# Side-chain replacements in an antibody Fv against an HMA domain-containing protein

The starting design was an antibody Fv modelled against an HMA domain-containing protein, possibly a single domain of it.

Target: MKNIILILMVSFLGLSMNAQEVKKNKNAQYTIEVNGNCKQCQKRIQKAALSVSGVKQASWSIETHRLKFILNEEKNTVVNVEKAIAKVGHDTEAVKANINDYDNLHTCCKYER

Starting design: VH: QVQLQQSGPRLVRPSQTLSLTCAISGDSISKEYYWWSWIRQSPSRGLEWLGRTYVYYRVVNDYAVSVKSRITVNPDTSRNQFTLQLNSVTPEDTALYYCARTRGWGREGPGYFGYWGQGTLVTVSS VL: QSALTQPASVSGSPGQSITISCTGTSSDVGRGYNVSWYQQHPDKAPKVLLYEVSERASGVSSRFSGSKSGNTASLTISGLQAEDQADYHCSSHANFSMWVFGGGTKLTVL

Backbone model:
């Protein structure tokens, strides 16, 4: 009986350890693609990303359309960074800007979508 | 291990709808950072990306301009599969059709087509 | 959407090096590091070799290397072997819904 109880307890502990999620990283580096075309877009995209709690650095490249940022995963998720960027009119891979938010961009900032 | 298993009819008449299914095992269609694509291959055009779906946050679809008016990609989370529907087919839609998994952007970087189904040759003829 | 331009065929002898080109536009191949390469043996699905222009996928031999200059990417295979005889496809994208492939290159090992 003791061995059966111990085996069950080890099995539960083993299942918990095997089911353990990847440890959250306070300084996770992300690279995502964000539509945009100019330095005004660069400023807007970076400001939107930095407005999200837990984002420490954000740099968007006009040439590559890539946003590199550092995120504290204990505070936020990449989807919420994408939502913040989409809210200011810029499409991300998983979260597209609403048509009204895109249409509010100045004409010179309207990228092809 | 991840496997993509295709099914669907191999002969479709002109003007009808081509419909294919890709069943996923060893992975979840709802997994964060993964996109699910349809790609076709023909001797005249080579490989041609048709469209993709993403399900994790919400359903997001991207379609190639060349087929955008005729294509639908539908995820089915309850069956862990996704479908291709291509309307109003012509003989030019005759091709070997593949489904594929693409990792989207995130911690691990850029997407590429890393896992492919076995292929389904679909002939469109009278 | 436009196909990327590849030579239709390339040949080489065992032990030699060969290069396959892939030419696109400033919006796809010319933009950043968004080029990947696929090997396809007869009756098989494509298999990824390289992504990000030059990064090898897991398990891919160091004989495969990639580079890019302007709007042209290149796949180089050194120490050519018989099993390298296959079709090779490049891929790039202009945005989330503008993925394109090259027309493919048939590599013959003589």
């Amino acid at each position: 009986m003791k061995n059966i109880i111990l085996i069950l307890m080890v099995s539960f502990l083993g299942l918990s350890m095997n089911a353990q999620e990847v440890k959250k990283n306070k300084n996770a580096q992300y690279t995502i693609e964000v539509n945009g075309n100019c330095k005004q877009c660069q400023k807007r995209i970076q400001k939107a990303a930095l407005s999200v709690s837990g984002v420490k650095q954000a740099s968007w490249s006009i040439e590559t359309h890539r946003l590199k940022f550092i995120l504290n995963e204990e505070k936020n998720t990449v989807v919420n960074v994408e939502k913040a960027i989409a809210k200011v009119g810029h499409d991300t891979e998983a979260v597209k800007a609403n048509i009204n938010d895109y249409d509010n961009l100045h004409t010179c900032c309207k990228y092809e979508r | 291990q991840v496997q993509l298993q295709q099914s669907g009819p191999r002969l479709v008449r002109p003007s009808q709808t081509l419909s294919l299914t890709c069943a996923i095992s060893g992975d979840s269609i709802s997994k964060e950072y993964y996109w699910w694509s349809w790609i076709r291959q023909s001797p005249s055009r080579g490989l041609e990306w048709l469209g993709r779906t993403y399900v994790y946050y919400r359903v997001v679809n991207d379609y190639a301009v060349s087929v955008k008016s005729r294509i639908t990609v539908n995820p089915d989370t309850s069956r862990n599969q996704f479908t291709l529907q291509l309307n109003s087919v012509t003989p030019e839609d005759t091709a070997l059709y593949y489904c594929a998994r693409t990792r989207g952007w995130g911690r691990e970087g850029p997407g590429y087509f890393g896992y492919w189904g076995q292929g389904t040759l679909v002939t469109v003829s009278s | 959407q436009s196909a990327l331009t590849q030579p239709a065929s390339v040949s080489g002898s065992p032990g030699q090096s060969i290069t396959i080109s892939c030419t696109g536009t400033s919006s796809d191949v010319g933009r950043g590091y968004n080029v990947s390469w696929y090997q396809q043996h007869p009756d098989k699905a494509p298999k990824v070799l390289l992504y990000e222009v030059s990064e090898r996928a897991s398990g891919v031999s160091s004989r495969f290397s990639g580079s890019k200059s302007g709007n042209t990417a290149s796949l180089t295979i050194s120490g050519l072997q018989a099993e390298d005889q296959a079709d090779y496809h490049c891929s790039s994208h202009a945005n989330f819904s503008m993925w394109v492939f090259g027309g493919g290159t048939k590599l013959t090992v003589l």

Every structure and binding outcome described here came from computational prediction rather than measurement. Residues are numbered sequentially along each chain, not by an antibody scheme.

The Fv sat mainly across the target's strands. Heavy Trp105 lay over target Thr31, Ile32, Glu33, Arg66 and Glu93, while heavy Gly106 made a backbone hydrogen bond with Thr31. Salt bridges joined heavy Arg52 and Arg107 to target Glu93 and Glu73, and light Arg31 and Glu52 to target Glu33 and Arg66, respectively. CDR-L3 also met the strands, and heavy Tyr57 reached a helix.

## 1. Light F96Y

Light Phe96, in CDR-L3, rested against target Glu33, Asp91, Thr92 and Glu93. F96Y was predicted to be strongly unfavorable for binding, so the starting design remained the baseline.

The variant could not be placed reliably on the target, leaving no contacts to interpret. Tyrosine adds only a hydroxyl, which suggests that the site lacked room or a partner for it.

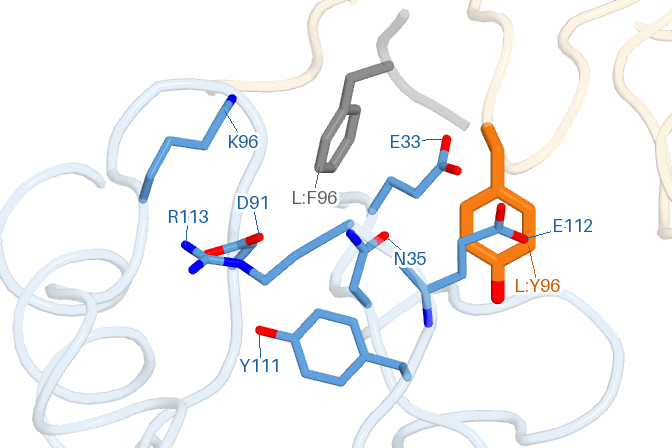
Light F96Y laid onto the earlier pose near target Glu33, Asn35 and Asp91, with the old side chain gray, the new one orange and target residues blue. Throughout, dashed lines are the polar contacts of just the one model drawn; a bond that most other predictions lack is treated as absent in the text.

## 2. Light H93K

Light His93, also in CDR-L3, hydrogen-bonded to target Glu33. The H93K change helped predicted binding and became part of the baseline.

Lysine formed salt bridges with both target Glu33 and Glu93. Light Asn34 gained hydrogen bonds to target Glu33 and Arg66, while light Arg31 lost its bridge to Glu33. Being longer and more dependably charged than histidine, lysine probably suited this acidic pair better.

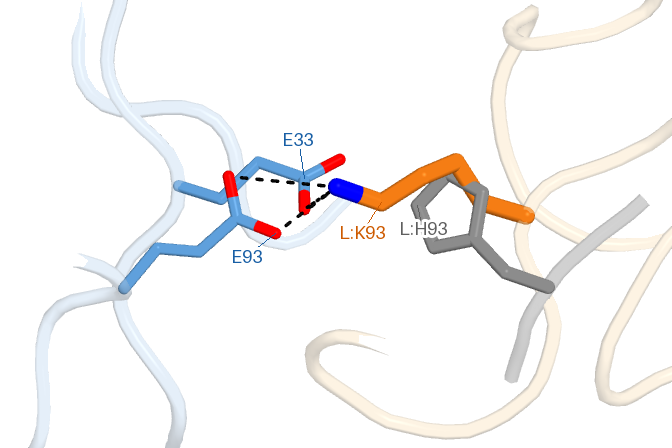
Light H93K with target Glu33 and Glu93.

## 3. Heavy R107G

Heavy Arg107, in CDR-H3, lay against target Tyr30 and paired with Glu73. For R107G, the computed verdict was a large loss, and arginine stayed.

No trustworthy binding arrangement emerged. Glycine has no side chain to supply either interaction, and its flexibility may also have loosened the loop.

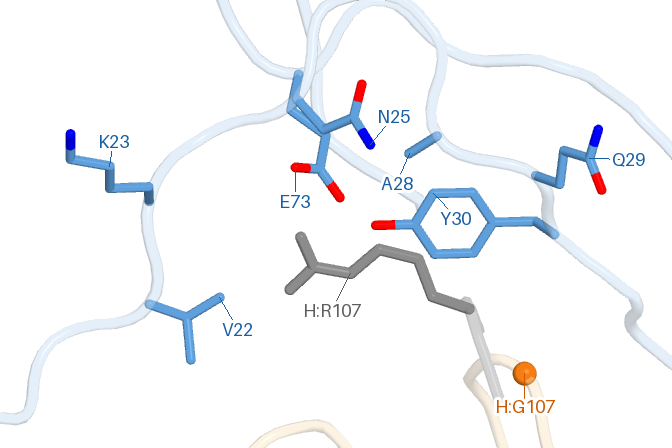
Heavy R107G laid onto the earlier pose near target Gln29, Tyr30 and Glu73.

## 4. Light F96V

In the baseline, light Phe96 touched two target stretches, Glu33 to Asn35 and Asp91 to Glu93. F96V was favorable for modelled binding and was carried forward with H93K.

Valine touched the same residues. Elsewhere, light Arg31 gained a backbone hydrogen bond to target His65, while heavy Tyr57 lost contact with target Val95 and light Ser97 lost a hydrogen bond to target Lys96. A compact nonpolar side chain may have fitted more comfortably, though the contacts alone did not explain the gain.

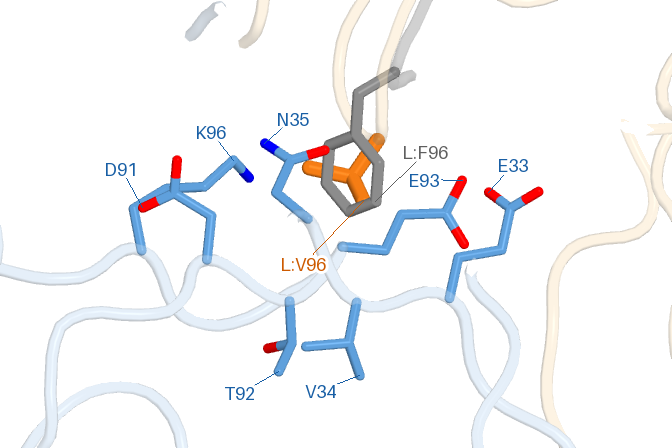
Light F96V with target Glu33 to Asn35 and Asp91 to Glu93.

## 5. Heavy Y57A

Heavy Tyr57, in CDR-H2, leaned on Val79 and Lys83 of the target helix and hydrogen-bonded to that lysine. The Y57A change hurt predicted binding and was dropped.

Alanine made no lasting contact with the target. Its methyl group was probably too short to reach the helix, and it offered no substitute for the tyrosine hydroxyl.

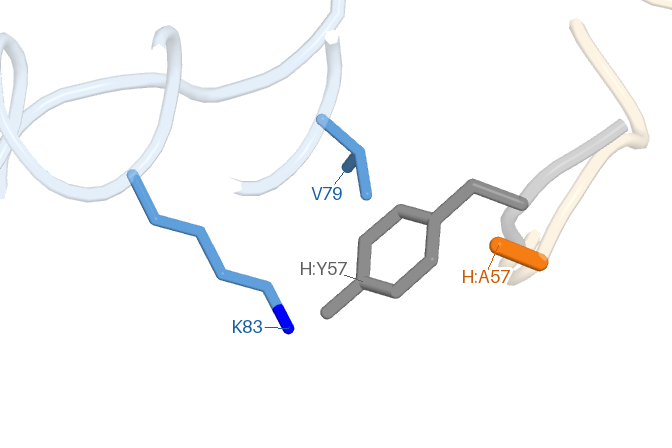
Heavy Y57A with target Val79 and Lys83.

## 6. Light S27A

Light Ser27, in CDR-L1, hydrogen-bonded to target Glu112. The prediction for S27A came out roughly neutral, and the baseline kept serine.

Alanine had no consistent target partner, so the lost bond apparently contributed little. A hydrogen bond can be cheap to lose when water can satisfy the groups instead.

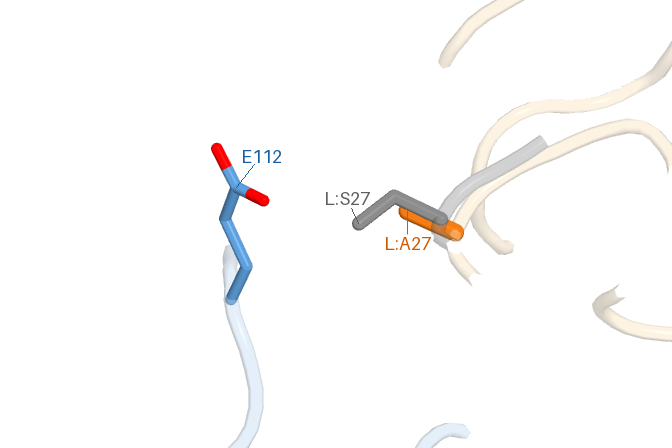
Light S27A with target Glu112.

## 7. Heavy W35M

Heavy Trp35, in CDR-H1, covered target Glu93 and Ala94. W35M was computed to be unfavorable for binding and was not kept.

Methionine still touched Glu93 but no longer Ala94. New hydrogen bonds from heavy Trp105 and renewed contact between heavy Tyr57 and target Val95 did not compensate. A thin, flexible chain likely filled this space less well than the broad indole ring.

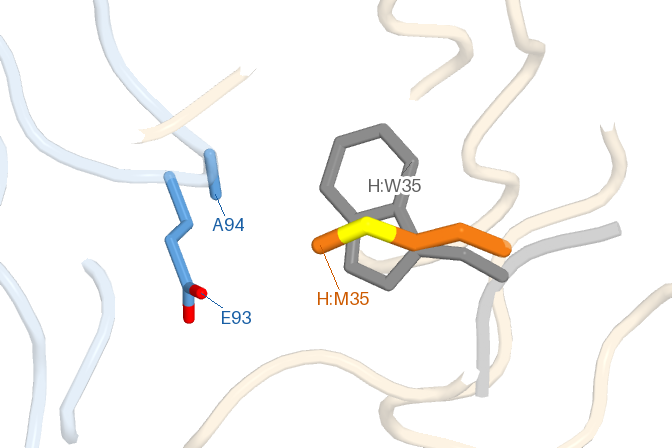
Heavy W35M with target Glu93 and Ala94.

## 8. Light M98R

Light Met98, in CDR-L3, had no persistent contact with the target. The M98R change helped modelled binding and joined H93K+F96V in the baseline.

Arginine hydrogen-bonded to the backbone of target Arg113, the last residue of the chain shown. Its reach and hydrogen-bond donors probably gave the loop an extra attachment. The gain came even though heavy Arg52 now sat near the similarly charged target Lys96, and light Arg31 lost its backbone bond to target His65.

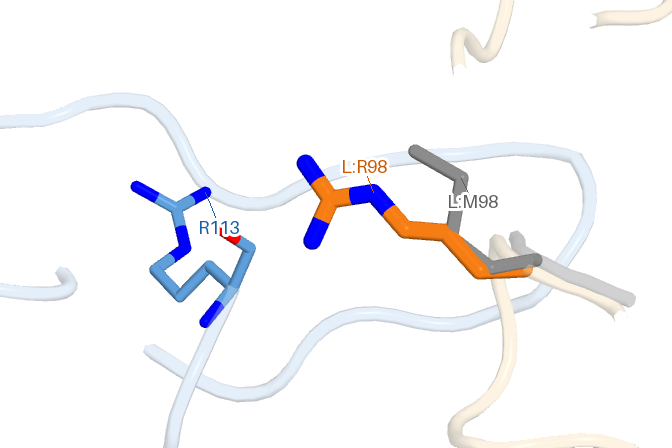
Light M98R with target Arg113.

## 9. Heavy R107W

Heavy Arg107 still held target Tyr30 and Glu73. With R107W, the predicted result was a large loss, leaving the baseline unchanged.

Tryptophan touched target Gln29 instead. Nearby, heavy Trp105 traded target Glu33 and Arg66 for Ile32 and Val78. Bulk apparently could not replace the salt bridge, and the disturbance seemed to spread along CDR-H3.

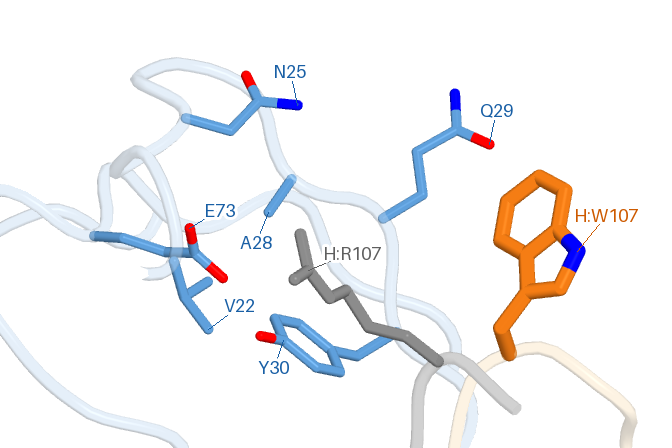
Heavy R107W with target Gln29, Tyr30 and Glu73.

## 10. Light K93N

Light Lys93 bridged target Glu33 and Glu93. K93N was highly unfavorable for predicted binding, so lysine was retained.

Asparagine made only a hydrogen bond to Glu33, much as histidine had. Heavy Trp35 also lost target Ala94, and light Val96 lost target Asp91. Taken with H93K, this suggested that the site rewarded a positive charge able to reach both glutamates, beyond polarity alone.

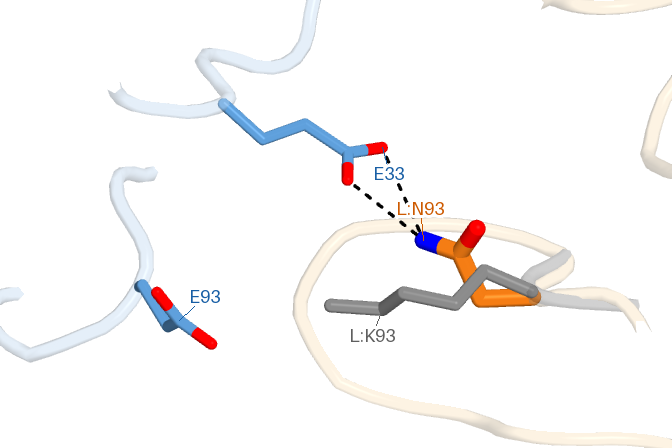
Light K93N with target Glu33 and Glu93.

## 11. Heavy R107E

This replacement reversed the charge of heavy Arg107, the partner of target Tyr30 and Glu73. The R107E change severely hurt computed binding and was discarded.

Glutamate only grazed target Gln29 and Thr31, and heavy Trp105 came away from target Thr31, Glu33 and Arg66. Repulsion from Glu73 may have contributed, but glycine and tryptophan had also fared badly, so the likelier shared cause was losing arginine's own interactions.

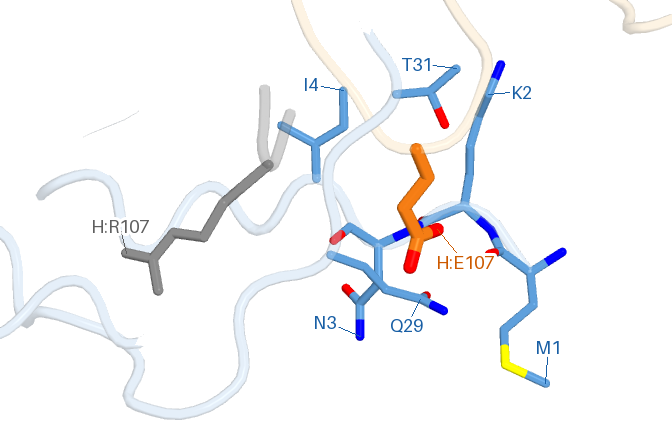
Heavy R107E near target Gln29 and Thr31, with the old binder laid onto the new pose.

## 12. Heavy Y54W

Heavy Tyr54, in CDR-H2, sat against target Ala94. The modelled verdict on Y54W was a large loss, and tyrosine stayed.

Tryptophan still touched Ala94, whose backbone gained a hydrogen bond from heavy Arg58. However, the bonds from heavy Tyr57 to target Lys83 and from light Val96 to target Asn35 disappeared. The larger ring may have shifted the Fv, although these changes did not fully explain so large a drop.

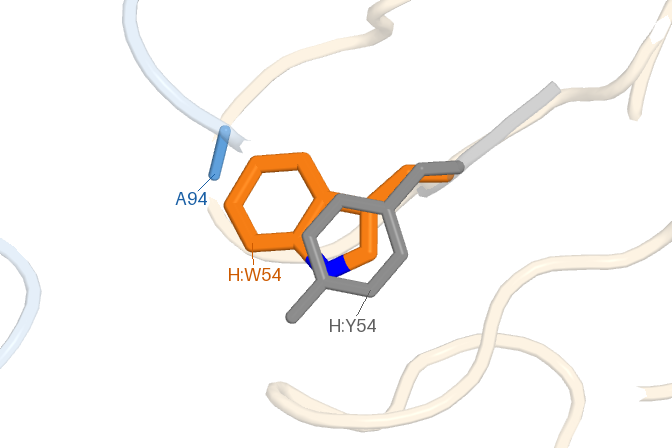
Heavy Y54W with target Ala94.

## 13. Heavy W35Y

Heavy Trp35 spanned target Glu93 and Ala94, and this variant put a smaller aromatic ring there. W35Y was predicted to be unfavorable for binding and was set aside.

Like methionine, tyrosine kept Glu93 and lost Ala94. Heavy Tyr56 gained contacts with target Val79 and Glu82, while heavy Tyr57 lost its bond to target Lys83. Both replacements pointed to a need for tryptophan's full breadth.

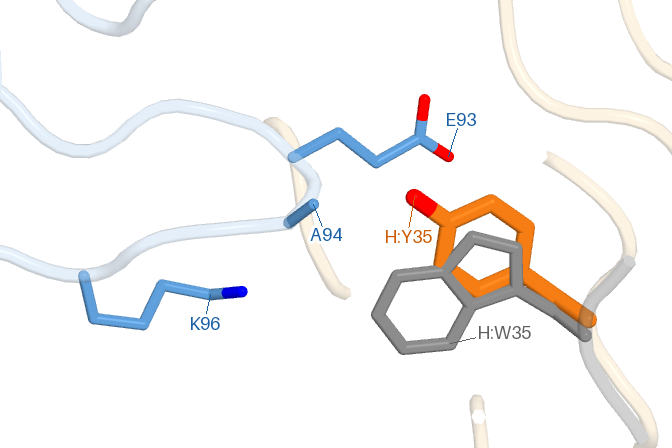
Heavy W35Y with target Glu93, Ala94 and Lys96.

## 14. Light S97Y

Light Ser97, in CDR-L3, only brushed target Lys96. The S97Y change hurt modelled binding, so serine remained.

Tyrosine lay against target Asp91, Lys96 and Arg113, and light Tyr33 and Asn34 also gained contacts, while heavy Tyr57 lost its bond to target Lys83. The contacts gave no clear reason for the decline. Fitting the ring may have cost more than the added surface returned.

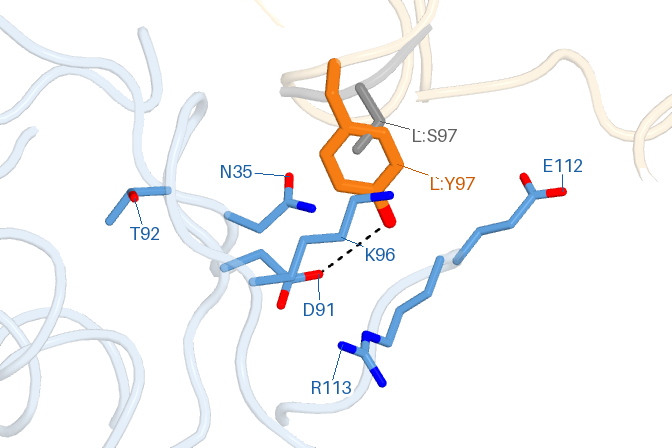
Light S97Y with target Asp91, Lys96 and Arg113.

## 15. Light V96P

Light Val96 nestled against target Glu33 to Asn35 and Asp91 to Glu93, with a backbone hydrogen bond to Asn35. For V96P, the prediction was a large loss, and valine was kept.

The variant's position on the target was too uncertain to read. Proline is close to valine in size, but it lacks a backbone amide hydrogen and restricts the chain, so it may have broken that bond or reshaped CDR-L3.

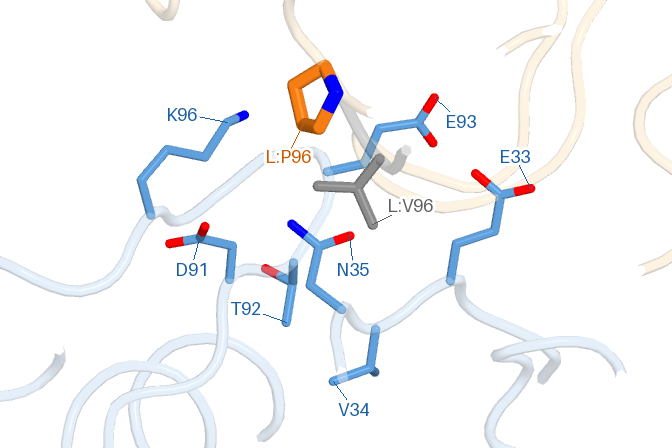
Light V96P laid onto the earlier pose near target Glu33, Asn35, Asp91 and Glu93.

## The final design and what the target favors

The best design carried light H93K+F96V+M98R. Its predicted binding ranked far above that of the start, and its interface was modelled with confidence.

Final design: VH: QVQLQQSGPRLVRPSQTLSLTCAISGDSISKEYYWWSWIRQSPSRGLEWLGRTYVYYRVVNDYAVSVKSRITVNPDTSRNQFTLQLNSVTPEDTALYYCARTRGWGREGPGYFGYWGQGTLVTVSS VL: QSALTQPASVSGSPGQSITISCTGTSSDVGRGYNVSWYQQHPDKAPKVLLYEVSERASGVSSRFSGSKSGNTASLTISGLQAEDQADYHCSSKANVSRWVFGGGTKLTVL

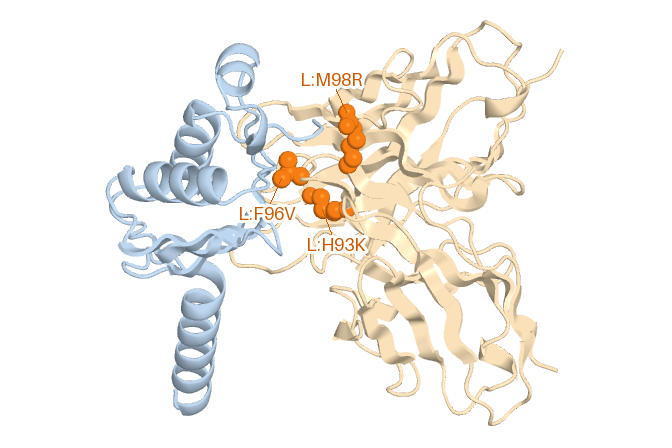
The whole final complex, with the target pale blue, the binder pale orange and the side chains of light H93K+F96V+M98R as orange spheres.

The predictions favored long, positive side chains at specific sites: lysine at light 93 for target Glu33 and Glu93, arginine at heavy 107 for target Tyr30 and Glu73, and arginine at light 98 for the backbone of target Arg113. They also favored compact, nonpolar valine at light 96 and well-matched rings on the heavy chain, with Trp35 and Tyr54 at target Ala94 and Tyr57 on the helix. Heavy Arg52, Asp62, Trp105 and Gly106 and light Glu52 also made contacts in the final model, but their importance was not tested.

The predictions argued against removing the charge at light 93 or heavy 107, shrinking heavy 35 or 57, enlarging heavy 54 or light 97, and placing tyrosine or proline at light 96. Light 27 tolerated alanine. Overall, they favored well-placed charge and fit over simply touching more of the target.